# Substitutions in a minibinder against SpoVG

Target, septation protein SpoVG from an unclassified Candidatus Omnitrophota bacterium: MTVKTLEITVKRIFKIENNDTLKAFVDIAVNDVLLVKGLRIVNGKNGLFVSMPQTLARDDKWYSSVYPLTKEAREEIQEIVLASYNAE

Starting binder, 92 residues: GLVPLYAFYDEDDGENKLALQVDGKKAEVITLDGLAGTEYEYLDDDTEINIITTKDKKTIDKLAKKLKKPGVKLKVKSKKDKHTLTITQKPQ

In silico complex, binder last:
């Protein structure tokens, strides 16, 4: 049984220093071949978390087309992205 | 170099906004009233294209003026009450 490995590399952190809720945008590479732009570091009720990118569509609604399919993938993305953000 | 642009909904005040950085200064956040759409393209030669559509002509004109610099191509189109800014940025 082959275990799938998700390799996450942070490519850019764009900090927003004067906002209470939104702290940064983050771009990541998945397995060095897929760029995901605009992940968000958000200050929630229970501390910082990572939110998936959203795009404003023509119907004036915000949509995301990036969804981690497993809890493990979501947690790995969050751990790597937050560690990079906290390291500066 | 390239000017990072991110569009988002700001939950703090319920407004659609752009986050950008110009000339290495701290990130600026601009409210775009009537923001109607954003698009992003990444080309094989590392060219980035951001397309912003809004009803706020004055803010689009100010943003186009602020972004006017070498390595950044700007195009503004207007149809009725919608204004589209196309931002083409090349590496180096």
């Amino acid at each position: 049984m082959t275990v799938k490995t998700l390799e996450i590399t942070v490519k850019r952190i764009f900090k927003i220093e004067n906002n209470d809720t939104l702290k940064a945008f983050v771009d990541i590479a998945v397995n060095d071949v897929l760029l995901v732009k605009g992940l968000r570091i958000v200050n929630g009720k229970n501390g910082l978390f990572v939110s998936m990118p959203q795009t404003l569509a023509r119907d004036d609604k915000w949509y995301s087309s990036v969804y981690p399919l497993t809890k493990e993938a979501r947690e790995e993305i969050q751990e790597i992205v937050l560690a990079s953000y906290n390291a500066e | 170099g390239l000017v990072p642009l991110y569009a988002f909904y700001d939950e703090d005040d319920g407004e659609n906004k752009l986050a950008l950085q110009v000339d290495g200064k701290k990130a600026e956040v601009i409210t775009l009233d009537g923001l109607a759409g954003t698009e992003y393209e990444y080309l094989d030669d590392d060219t980035e294209i951001n397309i912003i559509t809004t009803k706020d002509k004055k803010t689009i004109d100010k943003l186009a003026k602020k972004l006017k610099k070498p390595g950044v191509k700007l195009k503004v189109k207007s149809k009725k009450d919608k204004h589209t800014l196309t931002i083409t940025q090349k590496p180096q």

The site on the target comprised strand residues R12, F14, F25, D27, L35, K37, G38, R40, L56 and W62, together with loop residues I16, N19, D20, T21 and L22. It offered exposed aromatic rings bordered by polar and charged groups, and the binder met it mainly with its first two strands. All structures and outcomes here came from computation, not experiment. Each design was built on the best so far, the incumbent, and compared with it.

## 1. Y9R/E41Y

Y9R/E41Y appeared beneficial to predicted binding. In the binder's first strand, Y9 had rested against target W62. Arginine kept that contact and added a hydrogen bond to the backbone of target D60, although binder D10 lost its bond to target N19. Position 41, in the fourth strand, made no lasting target contact as either residue. Arginine can lie along a ring while donating hydrogen bonds, making it the likelier contributor, but it was not tested alone. This design became the incumbent.

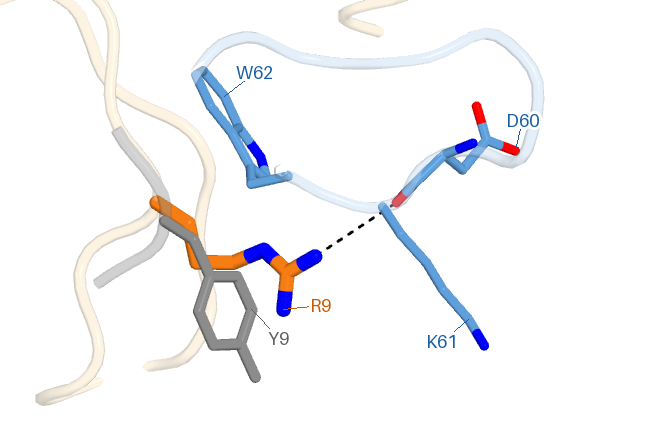
Y9R beside target D60, K61 and W62, with the old side chain gray, the new one orange and target residues blue. The close-ups each come from a single predicted structure, whose polar contacts are dashed; the discussion ignores those that don't recur across predictions.

## 2. N16D

With N16D, the binder's predicted hold on the target was looser. N16, in the second strand, had both leaned against and hydrogen-bonded to target W62, whereas aspartate only grazed it. Binder R9 also lost its bond to target D60, while the backbone of binder A7 gained one to target R40. Aspartate is nearly the same shape as asparagine, so the likely problem was replacing a neutral amide with a charge that prefers water to an indole ring.

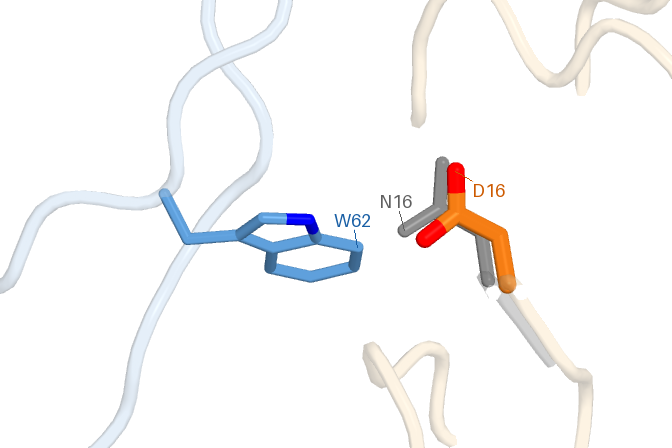
N16D beside target W62.

## 3. N16D/P91A

Carrying N16D/P91A, the binder was predicted to bind less readily. D16 again all but left target W62, and binder R9 again lost target D60. Position 91, in the binder's tail, stayed clear of the target. Binder A19 shifted from target F14 to F25, and binder K26 formed a salt bridge with target E17, but these did not rescue the design. N16D was probably sufficient to explain the loss.

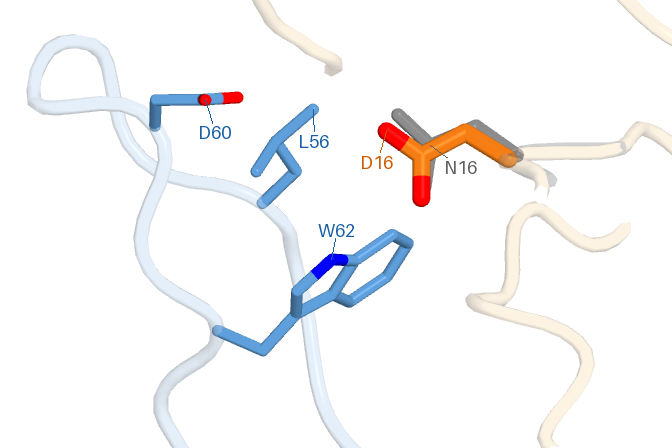
N16D with target L56, D60 and W62.

## 4. D12N/A19V

Variant D12N/A19V behaved as a compromised binder in the model. Binder D12, in the loop after the first strand, had hydrogen-bonded to the backbone of target D20 and to both backbone and side chain of T21. Asparagine removed the like-charge pairing with D20 but merely brushed that target loop. Binder V19 touched target F14 as alanine had. Bonds came and went elsewhere, and the substitutions were not separated, but the carboxylate's hydrogen bonds seemed worth more than its repulsion cost.

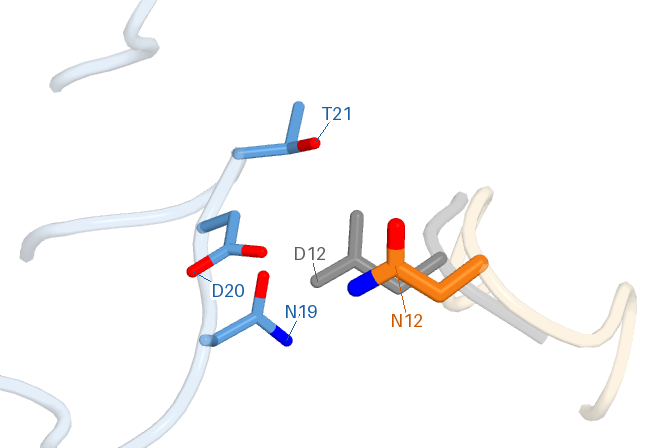
D12N beside target N19, D20 and T21.

## 5. P4I/L20Y/K68Q

The P4I/L20Y/K68Q variant was predicted to bind the target better. Binder I4 lay against target R12 and F14, as proline had. Binder position 20 still only skimmed F14, and 68 made no lasting contact. Isoleucine suits a strand and offers a larger nonpolar surface, a plausible but unisolated advantage.

Binder D10 regained target N19 and binder E11 reached target T21, while binder L35 let go of target W62. The bond from binder R9 to target D60 also went, so it was evidently dispensable. All three substitutions were carried forward.

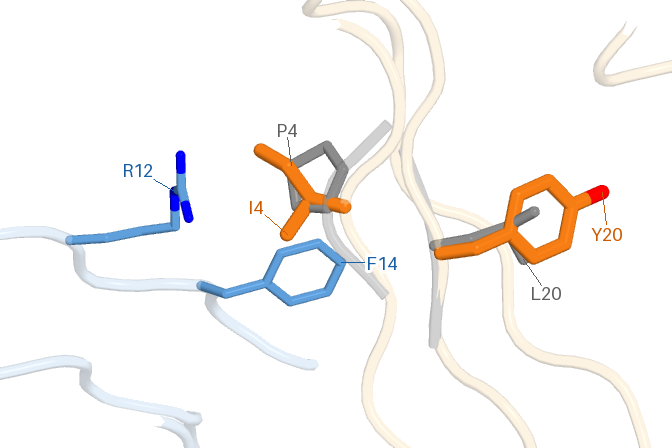
P4I and L20Y with target R12 and F14.

## 6. F8Y/R9E/A19V

F8Y/R9E/A19V appeared strongly detrimental to predicted binding. Binder F8 had sat against target L22 and F25, and tyrosine kept these while reaching I16. Binder E9, however, scarcely met target W62, and binder N16 lost its hydrogen bond there. Binder V19 moved from target F14 to F25, and binder A27 also left F14. An acid beside the tryptophan, a hydroxyl in a nonpolar patch and extra bulk at 19 could each have contributed.

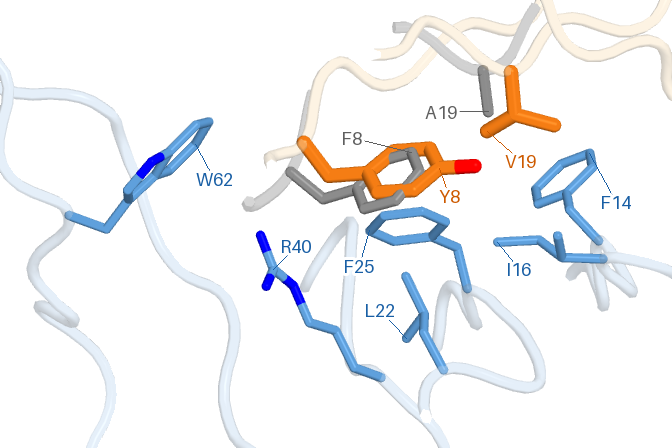
F8Y and A19V with target F14, I16, L22, F25, R40 and W62.

## 7. F8L/N16Q

F8L/N16Q made the modelled hold on the target much looser. Binder L8 still touched target L22 and F25, though without an aromatic face. The longer Q16 abandoned target W62 for L56 and the backbone of D60. New contacts, including a salt bridge from binder E39 to target R58, did not compensate. Asparagine's length may matter as well as its amide, but the lost ring at 8 could equally have been responsible.

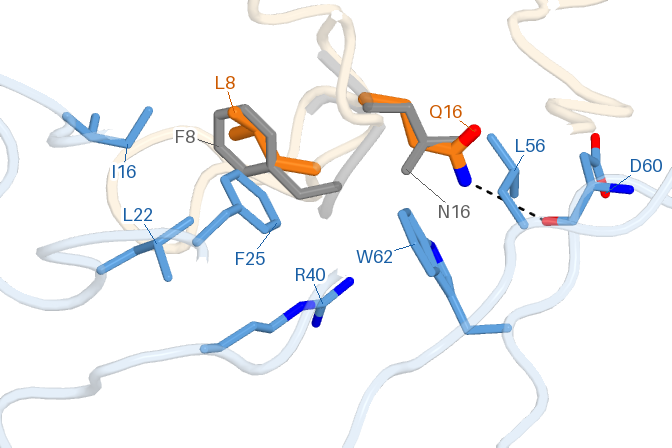
F8L and N16Q with target I16, L22, F25, R40, L56, D60 and W62.

## 8. R9V/D12T

With R9V/D12T, the binder was expected to engage the target less readily. Binder V9 preserved the contact with target W62. Binder T12 only brushed target N19 and T21, giving up aspartate's hydrogen bonds to D20 and T21, and binder E11 slipped off T21. The contacts pointed to position 12, where a hydroxyl probably could not stand in for a carboxylate.

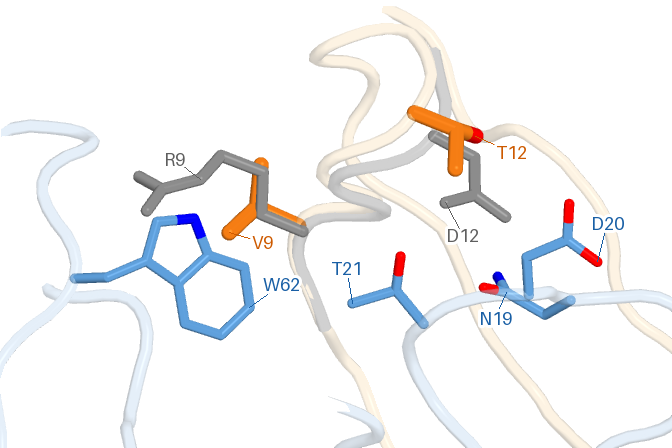
D12T and R9V with target N19, D20, T21 and W62.

## 9. R9W

Variant R9W behaved, by prediction, much like the incumbent. Tryptophan lay against target W62 as arginine had, and nothing else changed at the interface. This suggested that binder position 9 needed surface to set against the indole more than it needed positive charge. R9 was retained.

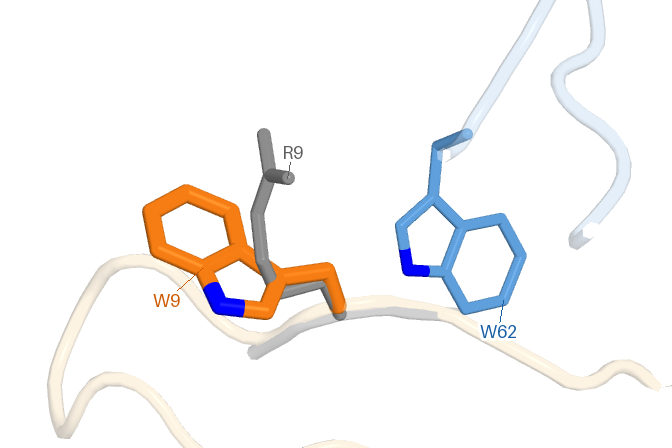
R9W beside target W62.

## 10. I4R/R9K/D12L

The I4R/R9K/D12L variant was computed to bind worse. Binder R4 still touched target R12 and F14 but put a positive charge beside R12, while binder K9 maintained contact with target W62. Binder L12 rested on target N19 and could not replace the hydrogen bonds to D20 and T21. Repulsion at 4 and lost bonds at 12 were both plausible costs, which a new backbone bond from binder L5 to target K37 did not offset.

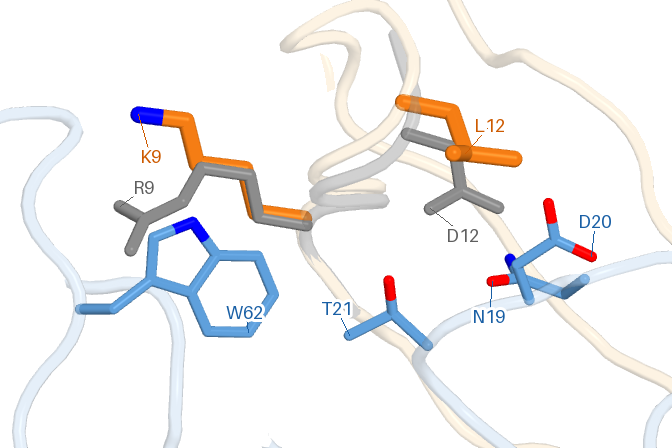
D12L and R9K with target N19, D20, T21 and W62.

## 11. A27P

A27P appeared beneficial to modelled binding. This residue in the binder's third strand touched target F14 both before and after. Binder L35 recovered target W62, and binder E11 lost target T21. Proline rings often sit well against aromatic faces and also restrict the backbone, and either property might explain the gain. The substitution stood alone, so the credit was its own, and it joined the incumbent.

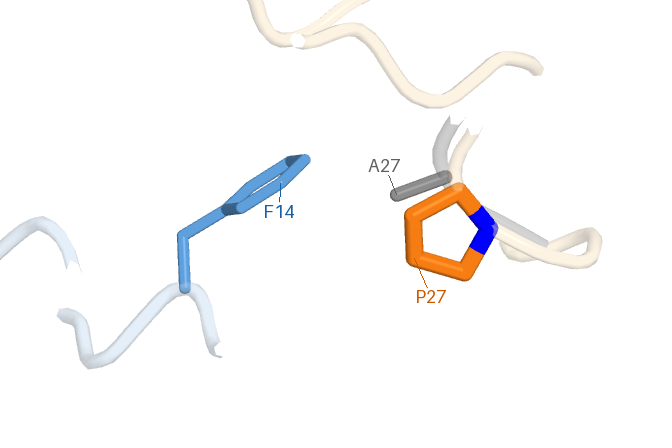
A27P beside target F14.

## 12. N16D

On the new incumbent, N16D loosened the predicted hold on the target. The aspartate again lost the hydrogen bond and close fit to target W62, and an added bond from binder D12 to the backbone of target T21 did not make up for it. Binder R9 had no bond to target D60 to lose this time, strengthening the case that the W62 contact itself mattered.

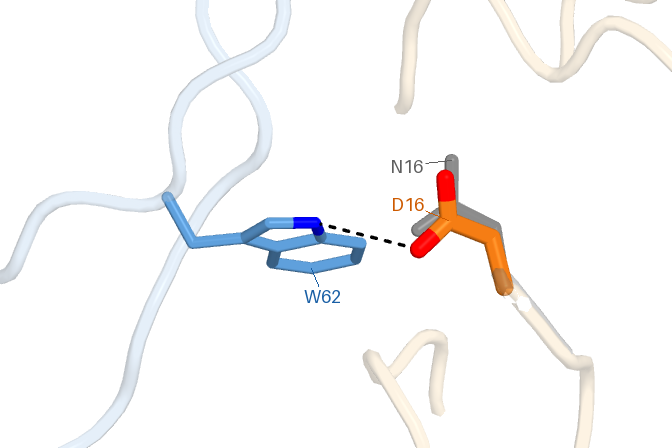
N16D next to target W62.

## 13. E11V/Y20H/L35M

Bearing E11V/Y20H/L35M, the binder was predicted to bind less readily. Binder V11 made firmer contact with target T21 than glutamate had, and binder H20 remained marginal to target F14. Binder loop residue L35 had spanned target L56 and W62, but methionine kept only L56. Binder D10 also lost its bond to target N19. Weaker coverage of W62 was one possible cause, though other contacts were gained and no substitution was isolated.

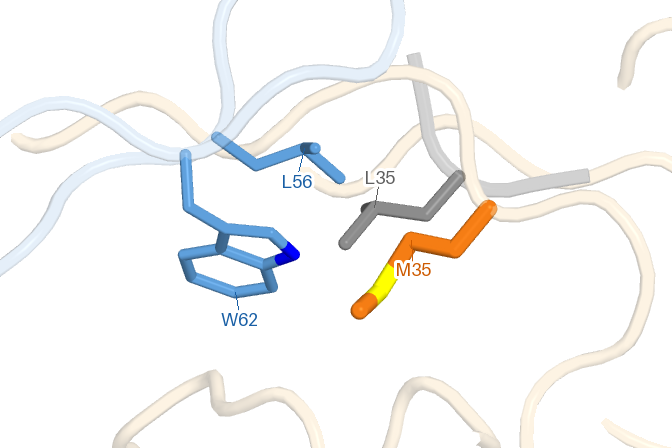
L35M with target L56 and W62.

## 14. A7S/F8W/R9V

Variant A7S/F8W/R9V behaved as a severely compromised binder in the model. Binder position 7 exchanged glancing contacts with target R40 and W62 for one with F25. Binder W8 reached target I16 as well as L22 and F25, and binder V9 stayed on target W62, yet binder N16 lost W62 entirely. The bulkier ring may have displaced the strands, though the other substitutions could have shared the blame.

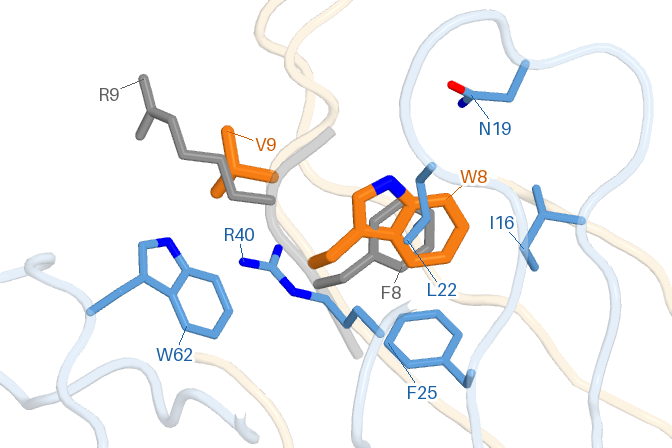
F8W and R9V with target I16, N19, L22, F25, R40 and W62.

## 15. Y6H/R9Y/Y20H

The Y6H/R9Y/Y20H variant was predicted to bind far worse. Binder Y6, in the first strand, had covered target F14, F25, D27, K37 and G38 and hydrogen-bonded to D27. The shorter histidine kept only the phenylalanines. Binder Y9 still met target W62, which binder L35 lost, and binder H20 still skimmed target F14. Losing the reach and hydroxyl of Y6 was the most plausible cause, although it was not tested separately.

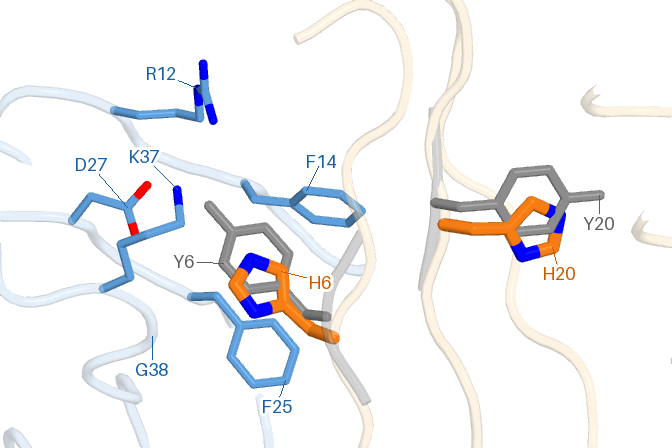
Y6H and Y20H with target R12, F14, F25, D27, K37 and G38.

## 16. L2D

L2D appeared detrimental to predicted binding. Neither residue at this position near the binder's N-terminus made lasting contact with the target. Binder E11 regained target T21 and binder L35 lost target W62, but these small shifts did not clearly explain the result.

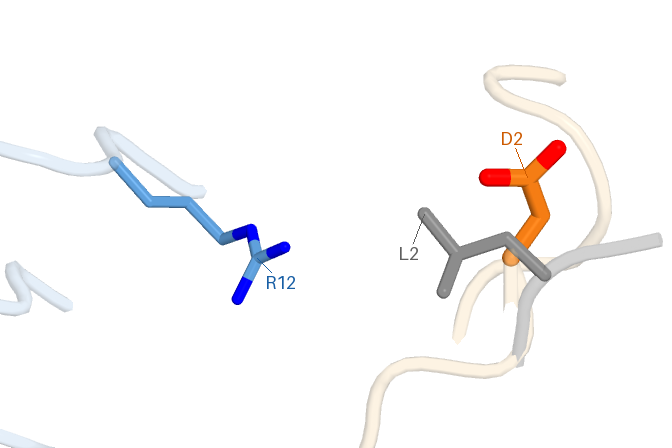
L2D with target R12.

## The final design

The best design came from the eleventh step and carried P4I/Y9R/L20Y/A27P/E41Y/K68Q. Its predicted binding was far better than the starting binder's, and its interface was modelled with confidence.

Final sequence: GLVILYAFRDEDDGENKLAYQVDGKKPEVITLDGLAGTEYYYLDDDTEINIITTKDKKTIDKLAKKLQKPGVKLKVKSKKDKHTLTITQKPQ

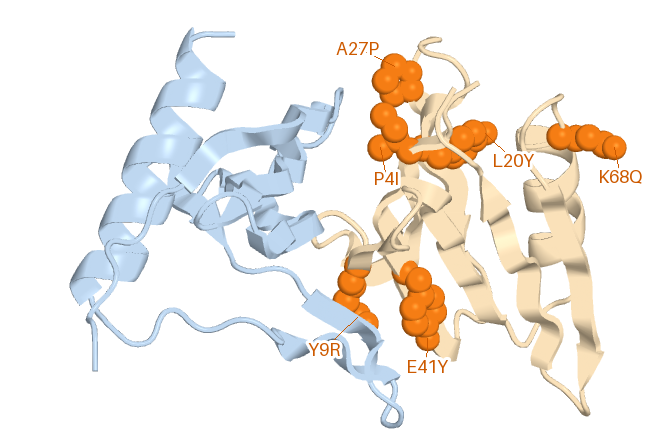
The final complex, with the target pale blue, the binder pale orange and side chains that differ from the start as orange spheres.

## What this target wants

The predictions favored a binder that covered the target's exposed aromatic rings. Around target F14 and F25, that meant tyrosine at binder position 6, long enough to hydrogen-bond to target D27, and phenylalanine at 8, also against target L22. Binder I4, A19, Q21 and P27 surrounded target F14, with the proline the only gain traced to a single substitution.

At target W62, the predictions favored asparagine at binder position 16, leucine at 35, and a broad side chain such as arginine or tryptophan at 9. The polar target loop from N19 to T21 was best met by binder D10 and D12, despite the neighboring charge of target D20.

The clearest things to avoid were aspartate at binder position 16 and, for unexplained reasons, at 2. Replacing binder Y6, F8 or D12, or introducing R4, E9 or V19, always accompanied weaker predicted binding, although each was tried only in combination.